The target is DNA-directed RNA polymerase subunit Rpo5: MKREILKHQLVPEHVILNESEAKRVLKELDAHPEQLPKIKTTDPVAKAIGAKRGDIVKIIRKSPTAEEFVTYRLVQD

The starting nanobody, numbered sequentially like the target, is: EVQLVESGGGVVQPGGSLRLSCAASGFLYEVIVMYWYRQAAGIERELIASISKYDTIEYADSVKGRFTISRDNSENTMYLQMNSLRAEDTGLYYCVKQYRAGPNSFEFRNVWGQGTLVTVSS

Folding the sequences together gives this model.
């Protein structure tokens, strides 16, 4: 049951950015990490993907249209 | 709703060239980065080239030196020049644009094209 939470159609894809990806994304967004919305280490999806404090997670939600919704969140305790 | 339309795909012999174009059907607020992806049969989509709003360009190693990404802001069109094509370049090529959903928002949208087919065959 828990392993299928990540594959459920209503659960967005979550990808942890590595260090170089995180730096590039922050530059492209003209953003500092503290400006990002947050996700807690206790969040079920964050736990499932192994996200740790200080990680930046890219969250992608697909839609029936040609658009995807993308947000970036800072992992915190 | 904005749509992206790729064009320029086709059948070409190895060593040949193609130029892909990507045009938007509407206005996009603040485009952050534009991408080309490709997908060969039985393989996950591969990011092959990107160009940011600051004109930072990156290529996958598999295409570096052979492909060139560019854009024309006056026509809001992105291009991919593909030279020295190989059989392994065969696939469906998608353009993607990531844009900011609104002023000062940290919500973004990726809009995908339908793809244009490139076939490299002897």
């Amino acid at each position: 049951m828990k392993r299928e939470i990540l594959k459920h159609q209503l659960v967005p894809e979550h990808v942890i950015l590595n260090e170089s990806e995180a730096k590039r994304v922050l530059k492209e967004l003209d953003a500092h990490p503290e400006q990002l919305p947050k996700i807690k280490t206790t969040d079920p999806v964050a736990k499932a993907i192994g996200a740790k404090r200080g990680d930046i997670v890219k969250i992608i939600r697909k839609s029936p249209t040609a658009e995807e919704f993308v947000t970036y969140r800072l992992v915190q305790d | 709703e904005v749509q992206l339309v790729e064009s320029g795909g086709g059948v070409v012999q190895p060593g040949g060239s193609l130029r892909l174009s990507c045009a938007a059907s509407g206005f996009l607020y603040e485009v952050i980065v534009m991408y080309w992806y490709r997908q060969a049969a039985g393989i996950e989509r591969e990011l092959i080239a990107s160009i940011s709003k600051y004109d930072t360009i990156e290529y996958a190693d598999s295409v570096k030196g052979r492909f060139t990404i560019s854009r024309d802001n006056s026509e809001n069109t992105m291009y991919l020049q593909m030279n020295s094509l190989r059989a392994e370049d065969t696939g469906l090529y998608y353009c993607v644009k990531q844009y900011r959903a609104g002023p000062n928002s940290f919500e973004f949208r990726n809009v995908w094209g339908q793809g244009t087919l490139v076939t490299v065959s002897s």

All structures and binding effects described here are computed estimates that await experimental confirmation.

The first design is Phe106Tyr/Asn110Gly, and its predicted binding shows a large loss relative to the starting nanobody, which remains the parent. In the parent's CDR3, Phe106 lies against target Ala31, Gln35, Leu36 and Pro37, while Asn110 hydrogen-bonds to target Glu68 and touches Val70. The variant cannot be placed reliably, so its contacts are unknown. The added hydroxyl may fit poorly, or glycine may loosen the backbone pairing with Glu68.

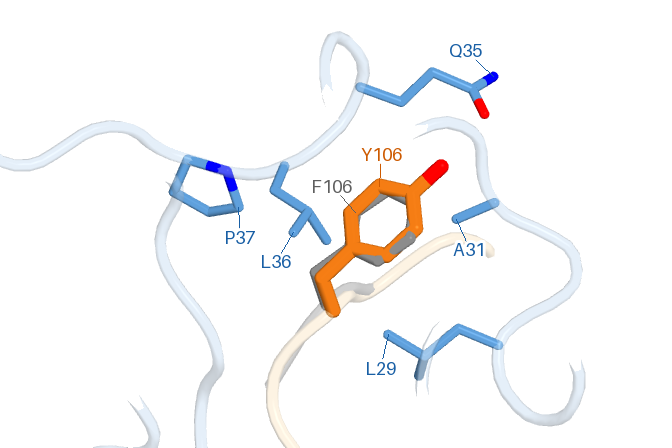
Phe106Tyr is shown with the old side chain gray, the new one orange, and target Leu29, Ala31, Gln35, Leu36 and Pro37 blue. These views use one predicted model apiece and draw its polar contacts as dashes; the text goes by what most predictions agree on, which may be fewer bonds.

In the Tyr99Ala/Val111Ile design, predicted recognition of the target is about equal to that of the parent, which is kept. Alanine gives up the hydrogen bond from Tyr99 to target Glu67, while isoleucine rests against Glu67 as valine did. That bond appears dispensable, unless the larger isoleucine compensates.

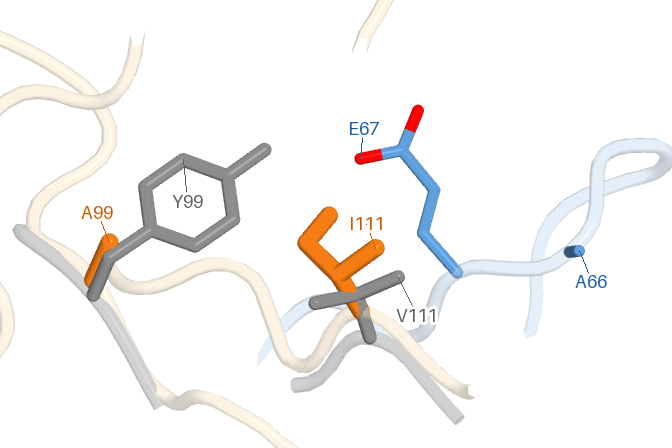
Tyr99Ala/Val111Ile is shown beside target Ala66 and Glu67.

Binding after Ala101Ile/Phe106Leu is predicted to be stronger, and this design becomes the parent. Neither residue at position 101 makes a lasting target contact. Leu106 keeps target Gln35 and Leu36 but loses Ala31, Pro37 and a backbone hydrogen bond to Thr71. The contacts do not explain the gain; either substitution might favor a better CDR3 conformation.

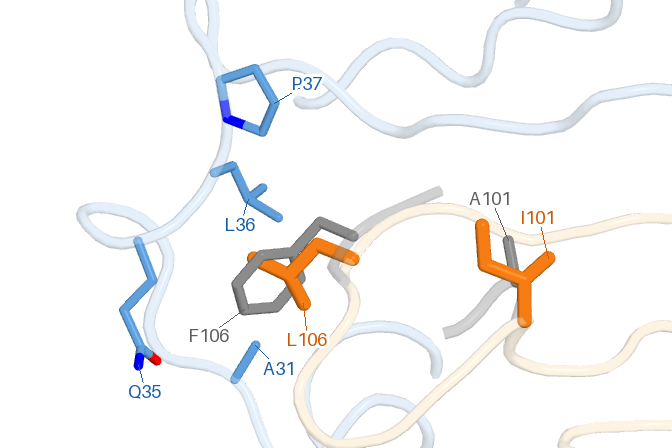
Ala101Ile/Phe106Leu is shown with target Ala31, Gln35, Leu36 and Pro37.

For Gln98Ile/Phe108Leu, the computed result is a large loss of binding relative to the parent. Isoleucine has no side-chain amide, so the hydrogen bond from CDR3 Gln98 to target Tyr72 disappears. Leu108 preserves the packing against target Leu29, Val70 and Tyr72 and the backbone pairing with Val70. The missing bond, a looser fit without the ring, or both could be responsible.

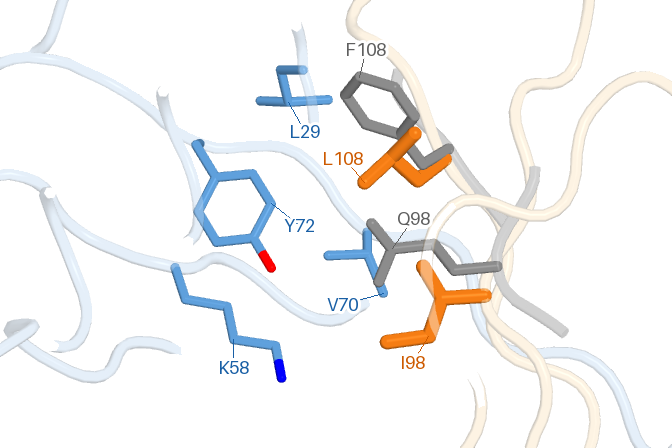
Gln98Ile/Phe108Leu is shown among target Leu29, Lys58, Val70 and Tyr72.

In the Val33Thr/Leu106Phe design, modelled recognition is much poorer than in the parent. In CDR1, Thr33 forms a hydrogen bond to target Glu28, which valine only grazed. Phe106 recovers target Ala31, Pro37 and the backbone bond to Thr71. The added contacts leave the loss unexplained: touching more of the target need not mean fitting it better.

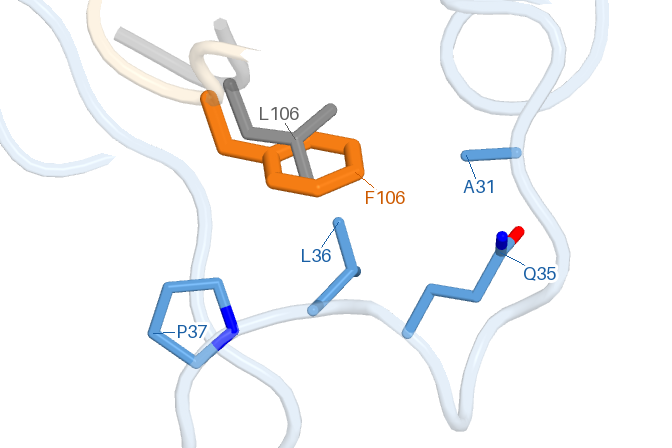
Leu106Phe is shown against target Ala31, Gln35, Leu36 and Pro37.

Binding after Met34Gln/Ser52Thr/Leu106Phe/Arg109Lys is expected to be weaker. Position 34 stays off the interface, Thr52 meets target Glu28 as serine did, and Lys109 keeps the salt bridge to target Glu67. Phe106 again spreads over a wider patch, but the hydrogen bonds from binder Gln98 and Tyr99 are lost. A polar glutamine at the usually buried position 34 might also disturb the fold.

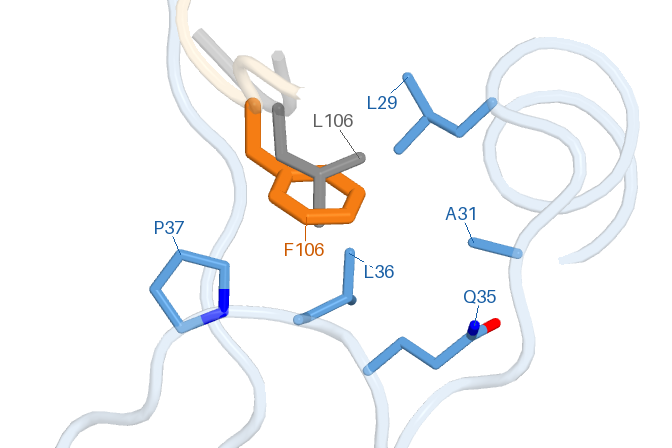
Leu106Phe is shown with target Leu29, Ala31, Gln35, Leu36 and Pro37.

For Ser52Thr/Tyr99Ser, the prediction is a loss of binding relative to the parent. In CDR2, Thr52 adds a hydrogen bond to target Glu28, while Ser99 loses the one to target Glu67. Binder Asn110, Val111 and Trp112 also give up contacts with target Val70, Glu67 and Ala66, respectively, suggesting that the end of CDR3 sits less snugly.

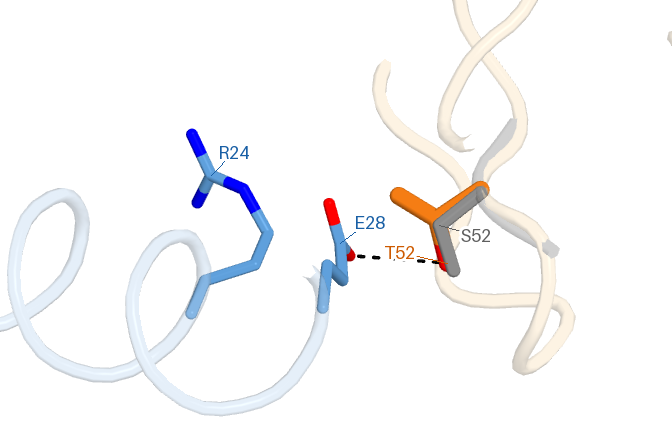
Ser52Thr is shown near target Arg24 and Glu28.

In the Ser52Thr/Tyr54Arg/Asp55Gly/Tyr99Thr design, predicted recognition improves over the parent, and all four substitutions are carried forward. Tyr54 lay against target Glu28 and Asp30, hydrogen-bonding to the latter. Arg54 instead forms a salt bridge with Asp30, bonds to the backbone of target Lys27, and uses its own backbone to bond to Glu28. Thr52 also gains a hydrogen bond to Glu28.

Position 55 makes no stable contact before or after, and Thr99 loses the bond to target Glu67. Adding arginine and removing aspartate makes CDR2 more positive, which plausibly suits this acidic end of a target helix, although no substitution can be credited alone.

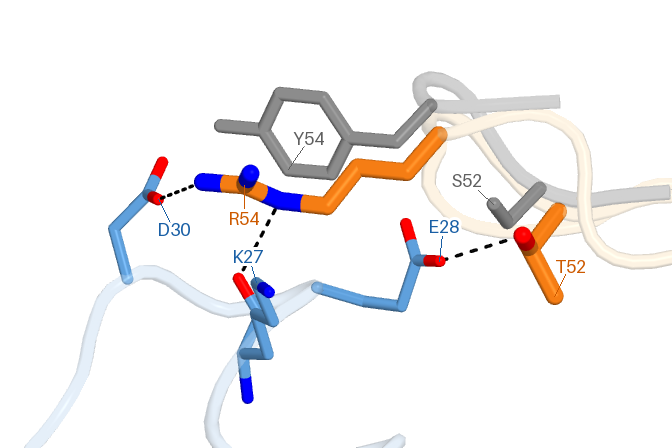
Ser52Thr/Tyr54Arg is shown with target Lys27, Glu28 and Asp30.

Binding after Arg54His/Glu58Asn is predicted to be much weaker than in the new parent. Histidine still touches target Lys27 and Glu28 but loses the Asp30 salt bridge and the backbone bond to Glu28. Asn58 gives up the salt bridge to target Arg24. These shorter, largely neutral side chains may fit the helix too poorly to make up for the lost pairings.

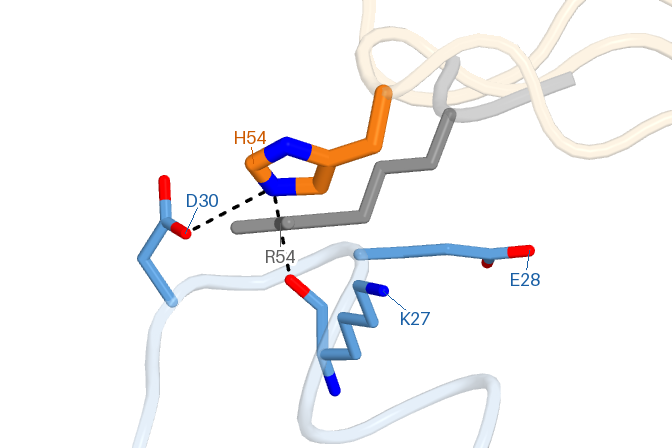
Arg54His is shown beside target Lys27, Glu28 and Asp30.

For Arg54Lys/Leu106Trp/Glu107Asp/Phe108Ile, computed binding falls far below that of the parent. There, Arg54 pairs with target Asp30, Leu106 touches target Gln35, Glu107 hydrogen-bonds to target Thr71, and Phe108 covers target Leu29, Val70 and Tyr72. No dependable binding geometry emerges for the variant. Since the charges are conserved, shape is a likelier cause, perhaps the bulky tryptophan or the branched isoleucine.

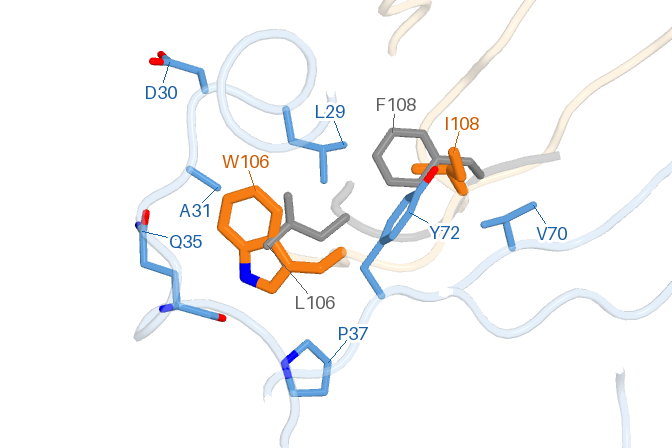
Leu106Trp/Phe108Ile is shown with target residues including Leu29, Gln35, Pro37, Val70 and Tyr72.

In the Glu58Lys/Phe108Val design, modelled recognition is poorer than in the parent. Lys58 puts a positive charge beside target Arg24, where glutamate made a salt bridge. Val108 keeps its backbone bond and packing with target Val70 but no longer reaches Leu29 or Tyr72. Charge repulsion and reduced hydrophobic cover are both reasonable explanations.

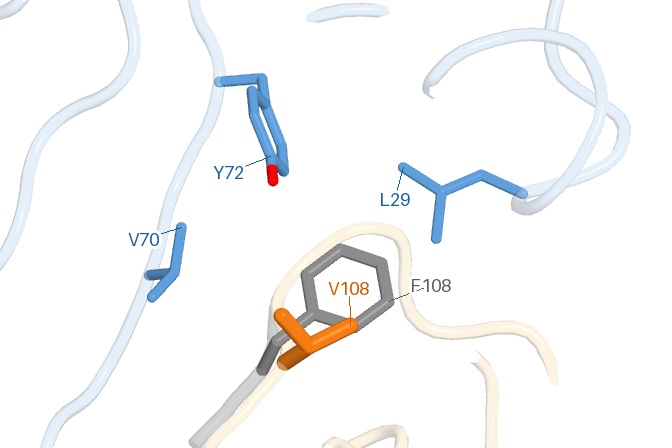
Phe108Val is shown against target Leu29, Val70 and Tyr72.

Binding after Arg54Thr/Thr56Trp/Ile101Trp/Glu107Thr is expected to be weaker. Thr54 hydrogen-bonds to target Glu28 but loses Lys27 and Asp30, and Thr107 loses the bond to target Thr71. Trp56 leans on target Arg24 as threonine did, while Trp101 settles against target Phe69, which isoleucine only brushed. The extra aromatic surface apparently does not repay what is lost.

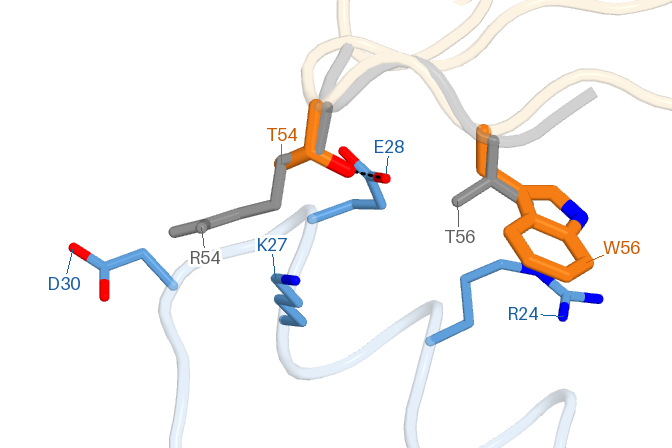
Arg54Thr/Thr56Trp is shown with target Arg24, Lys27, Glu28 and Asp30.

For Arg54Leu/Glu58Gln, predicted binding is roughly on a par with the parent, which stays in place. Leu54 retains the packing against target Lys27 and Glu28 and the backbone bond to Glu28, while Gln58 scarcely reaches target Arg24. The salt bridges from both positions vanish, as does that from binder Lys53 to target Asp30. These charge pairs therefore seem replaceable, and much of arginine's value may lie in its aliphatic stem, which leucine can mimic.

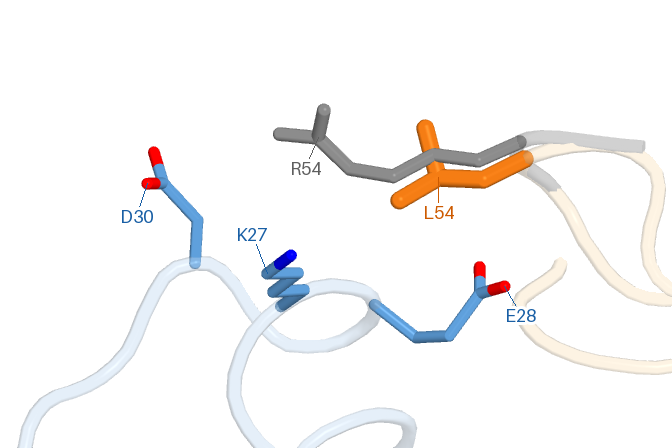
Arg54Leu is shown beside target Lys27, Glu28 and Asp30.

In the Tyr35Ile/Gln98Gly/Leu106Thr/Asn110Asp design, computed recognition is far poorer than in the parent. The original side chains lie near target Lys58, Tyr72, Gln35 and Glu68, respectively, but the variant's placement is too uncertain to assign new contacts. Glycine cannot supply the side-chain bond to Tyr72, and aspartate would probably be repelled by Glu68.

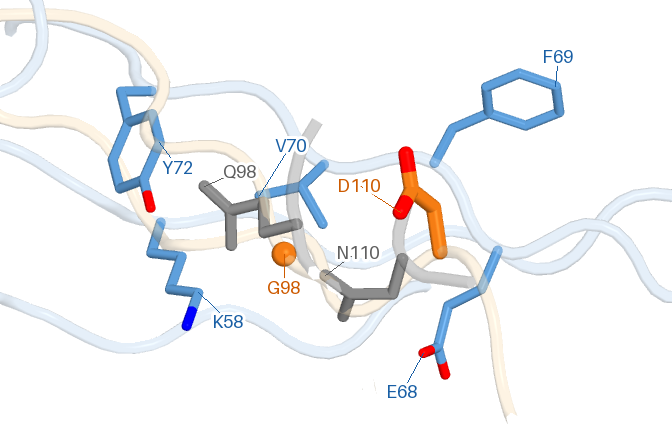
Gln98Gly/Asn110Asp is laid onto the parent's pose, with target Lys58, Glu68, Phe69, Val70 and Tyr72.

Binding after Thr99Tyr/Leu106Phe is predicted to be much weaker. Both starting residues regain their old contacts, Tyr99 with target Glu67 and Phe106 with target Ala31, Leu36, Pro37 and Thr71. Meanwhile, binder Glu107 loses its bond to Thr71, and binder Gln98 and Thr56 lose packing. Each return to Phe106 has accompanied a loss, which suggests a preference for leucine, though that substitution is never made alone.

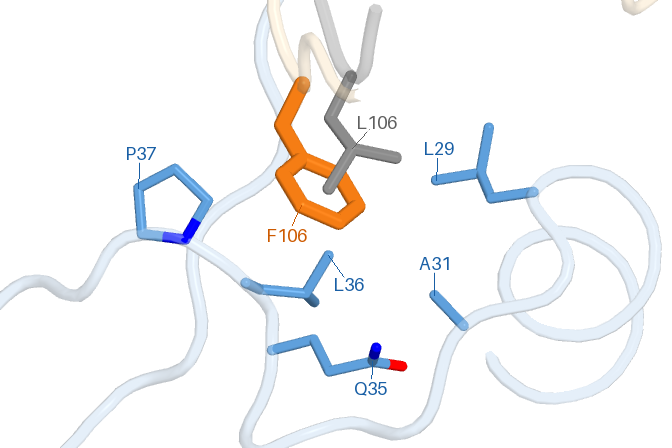
Leu106Phe is shown among target Leu29, Ala31, Gln35, Leu36 and Pro37.

For Arg54Phe/Gln98Leu, the modelled result is a large loss of binding relative to the parent. Phe54 lies against target Lys27 and Glu28 without arginine's hydrogen bonds or salt bridge. Leu98 still touches target Val70 but cannot bond to Tyr72. Both sites keep packing while losing polar interactions that may hold the loops in position.

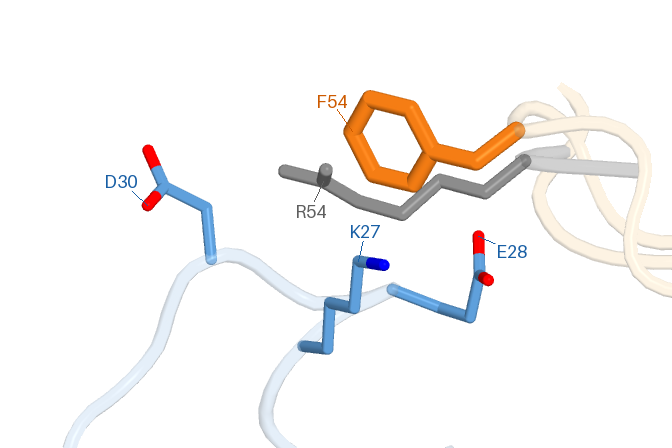
Arg54Phe is shown with target Lys27, Glu28 and Asp30.

In the Arg54Asn/Ile101Thr design, predicted recognition is much poorer than in the parent. Asn54 hydrogen-bonds to target Glu28 but leaves Lys27 and Asp30, while Thr101 makes fuller contact with target Phe69. As with Thr54, a short polar residue may be a poor replacement for one that reaches Lys27, although losing Ile101 could also matter.

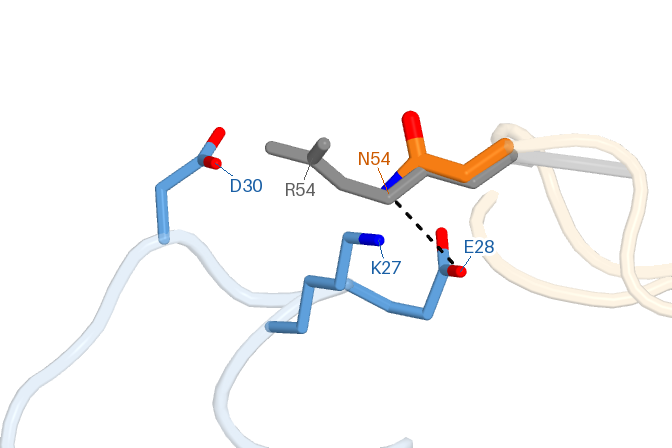
Arg54Asn is shown near target Lys27, Glu28 and Asp30.

Binding after Leu106Thr/Arg109Val is computed to be much weaker. Position 106 shifts its contact from target Gln35 to Pro37, and Val109 rests on target Phe69 as arginine did. Binder Glu107 gains a salt bridge to target Arg61, but binder Lys53 loses its own to target Asp30. The β-branched residues may reshape CDR3 and shift the nanobody, though the contacts do not settle the cause.

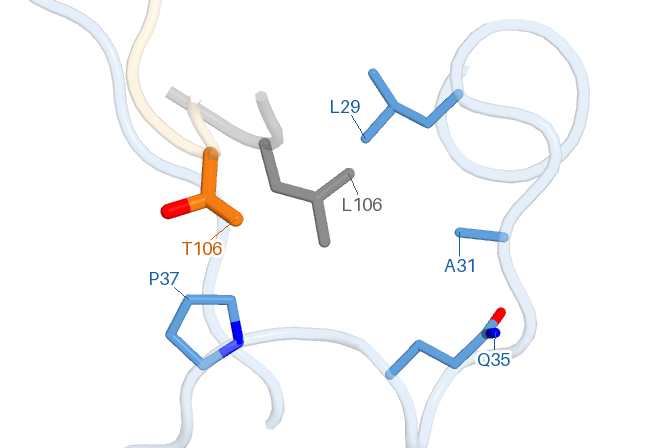
Leu106Thr is shown with target Leu29, Ala31, Gln35 and Pro37.

The best design overall, predicted to bind far better than the start, is Ser52Thr/Tyr54Arg/Asp55Gly/Tyr99Thr/Ala101Ile/Phe106Leu: EVQLVESGGGVVQPGGSLRLSCAASGFLYEVIVMYWYRQAAGIERELIASITKRGTIEYADSVKGRFTISRDNSENTMYLQMNSLRAEDTGLYYCVKQTRIGPNSLEFRNVWGQGTLVTVSS

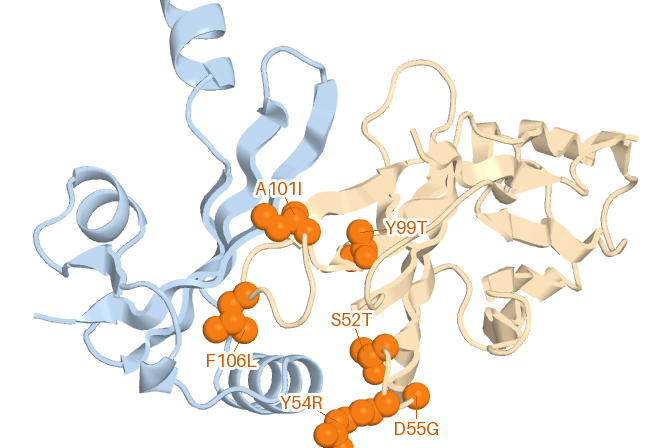
The whole final complex is shown with the target pale blue, the binder pale orange, and side chains that differ from the start as orange spheres.

The modelled interface is only moderately confident, and substitutions always come in groups, so individual preferences are inferences. In CDR3, the predictions favor backbone pairing from positions 108 and 110 to the target strand at Val70 and Glu68. They favor aromatic Phe108 over target Leu29, Val70 and Tyr72, neutral amides at 98 and 110 to bond with target Tyr72 and Glu68, and Glu107 to reach target Thr71. Leucine is preferred at 106, in company with Ile101, while position 99 need not touch the target.

In CDR2, the predictions favor Thr52, Lys53, Arg54 and Gly55 together, facing target Lys27, Glu28 and Asp30, with Glu58 opposite target Arg24. Position 54 seems to need an aliphatic stretch against Lys27 and Glu28 while keeping its backbone bond to Glu28, and leucine serves about as well when paired with Gln58. The predictions disfavor designs with aromatic residues or threonine at 106, smaller aliphatic residues at 108, no amide at 98 or 110, short polar residues at 54, or a positive charge beside target Arg24.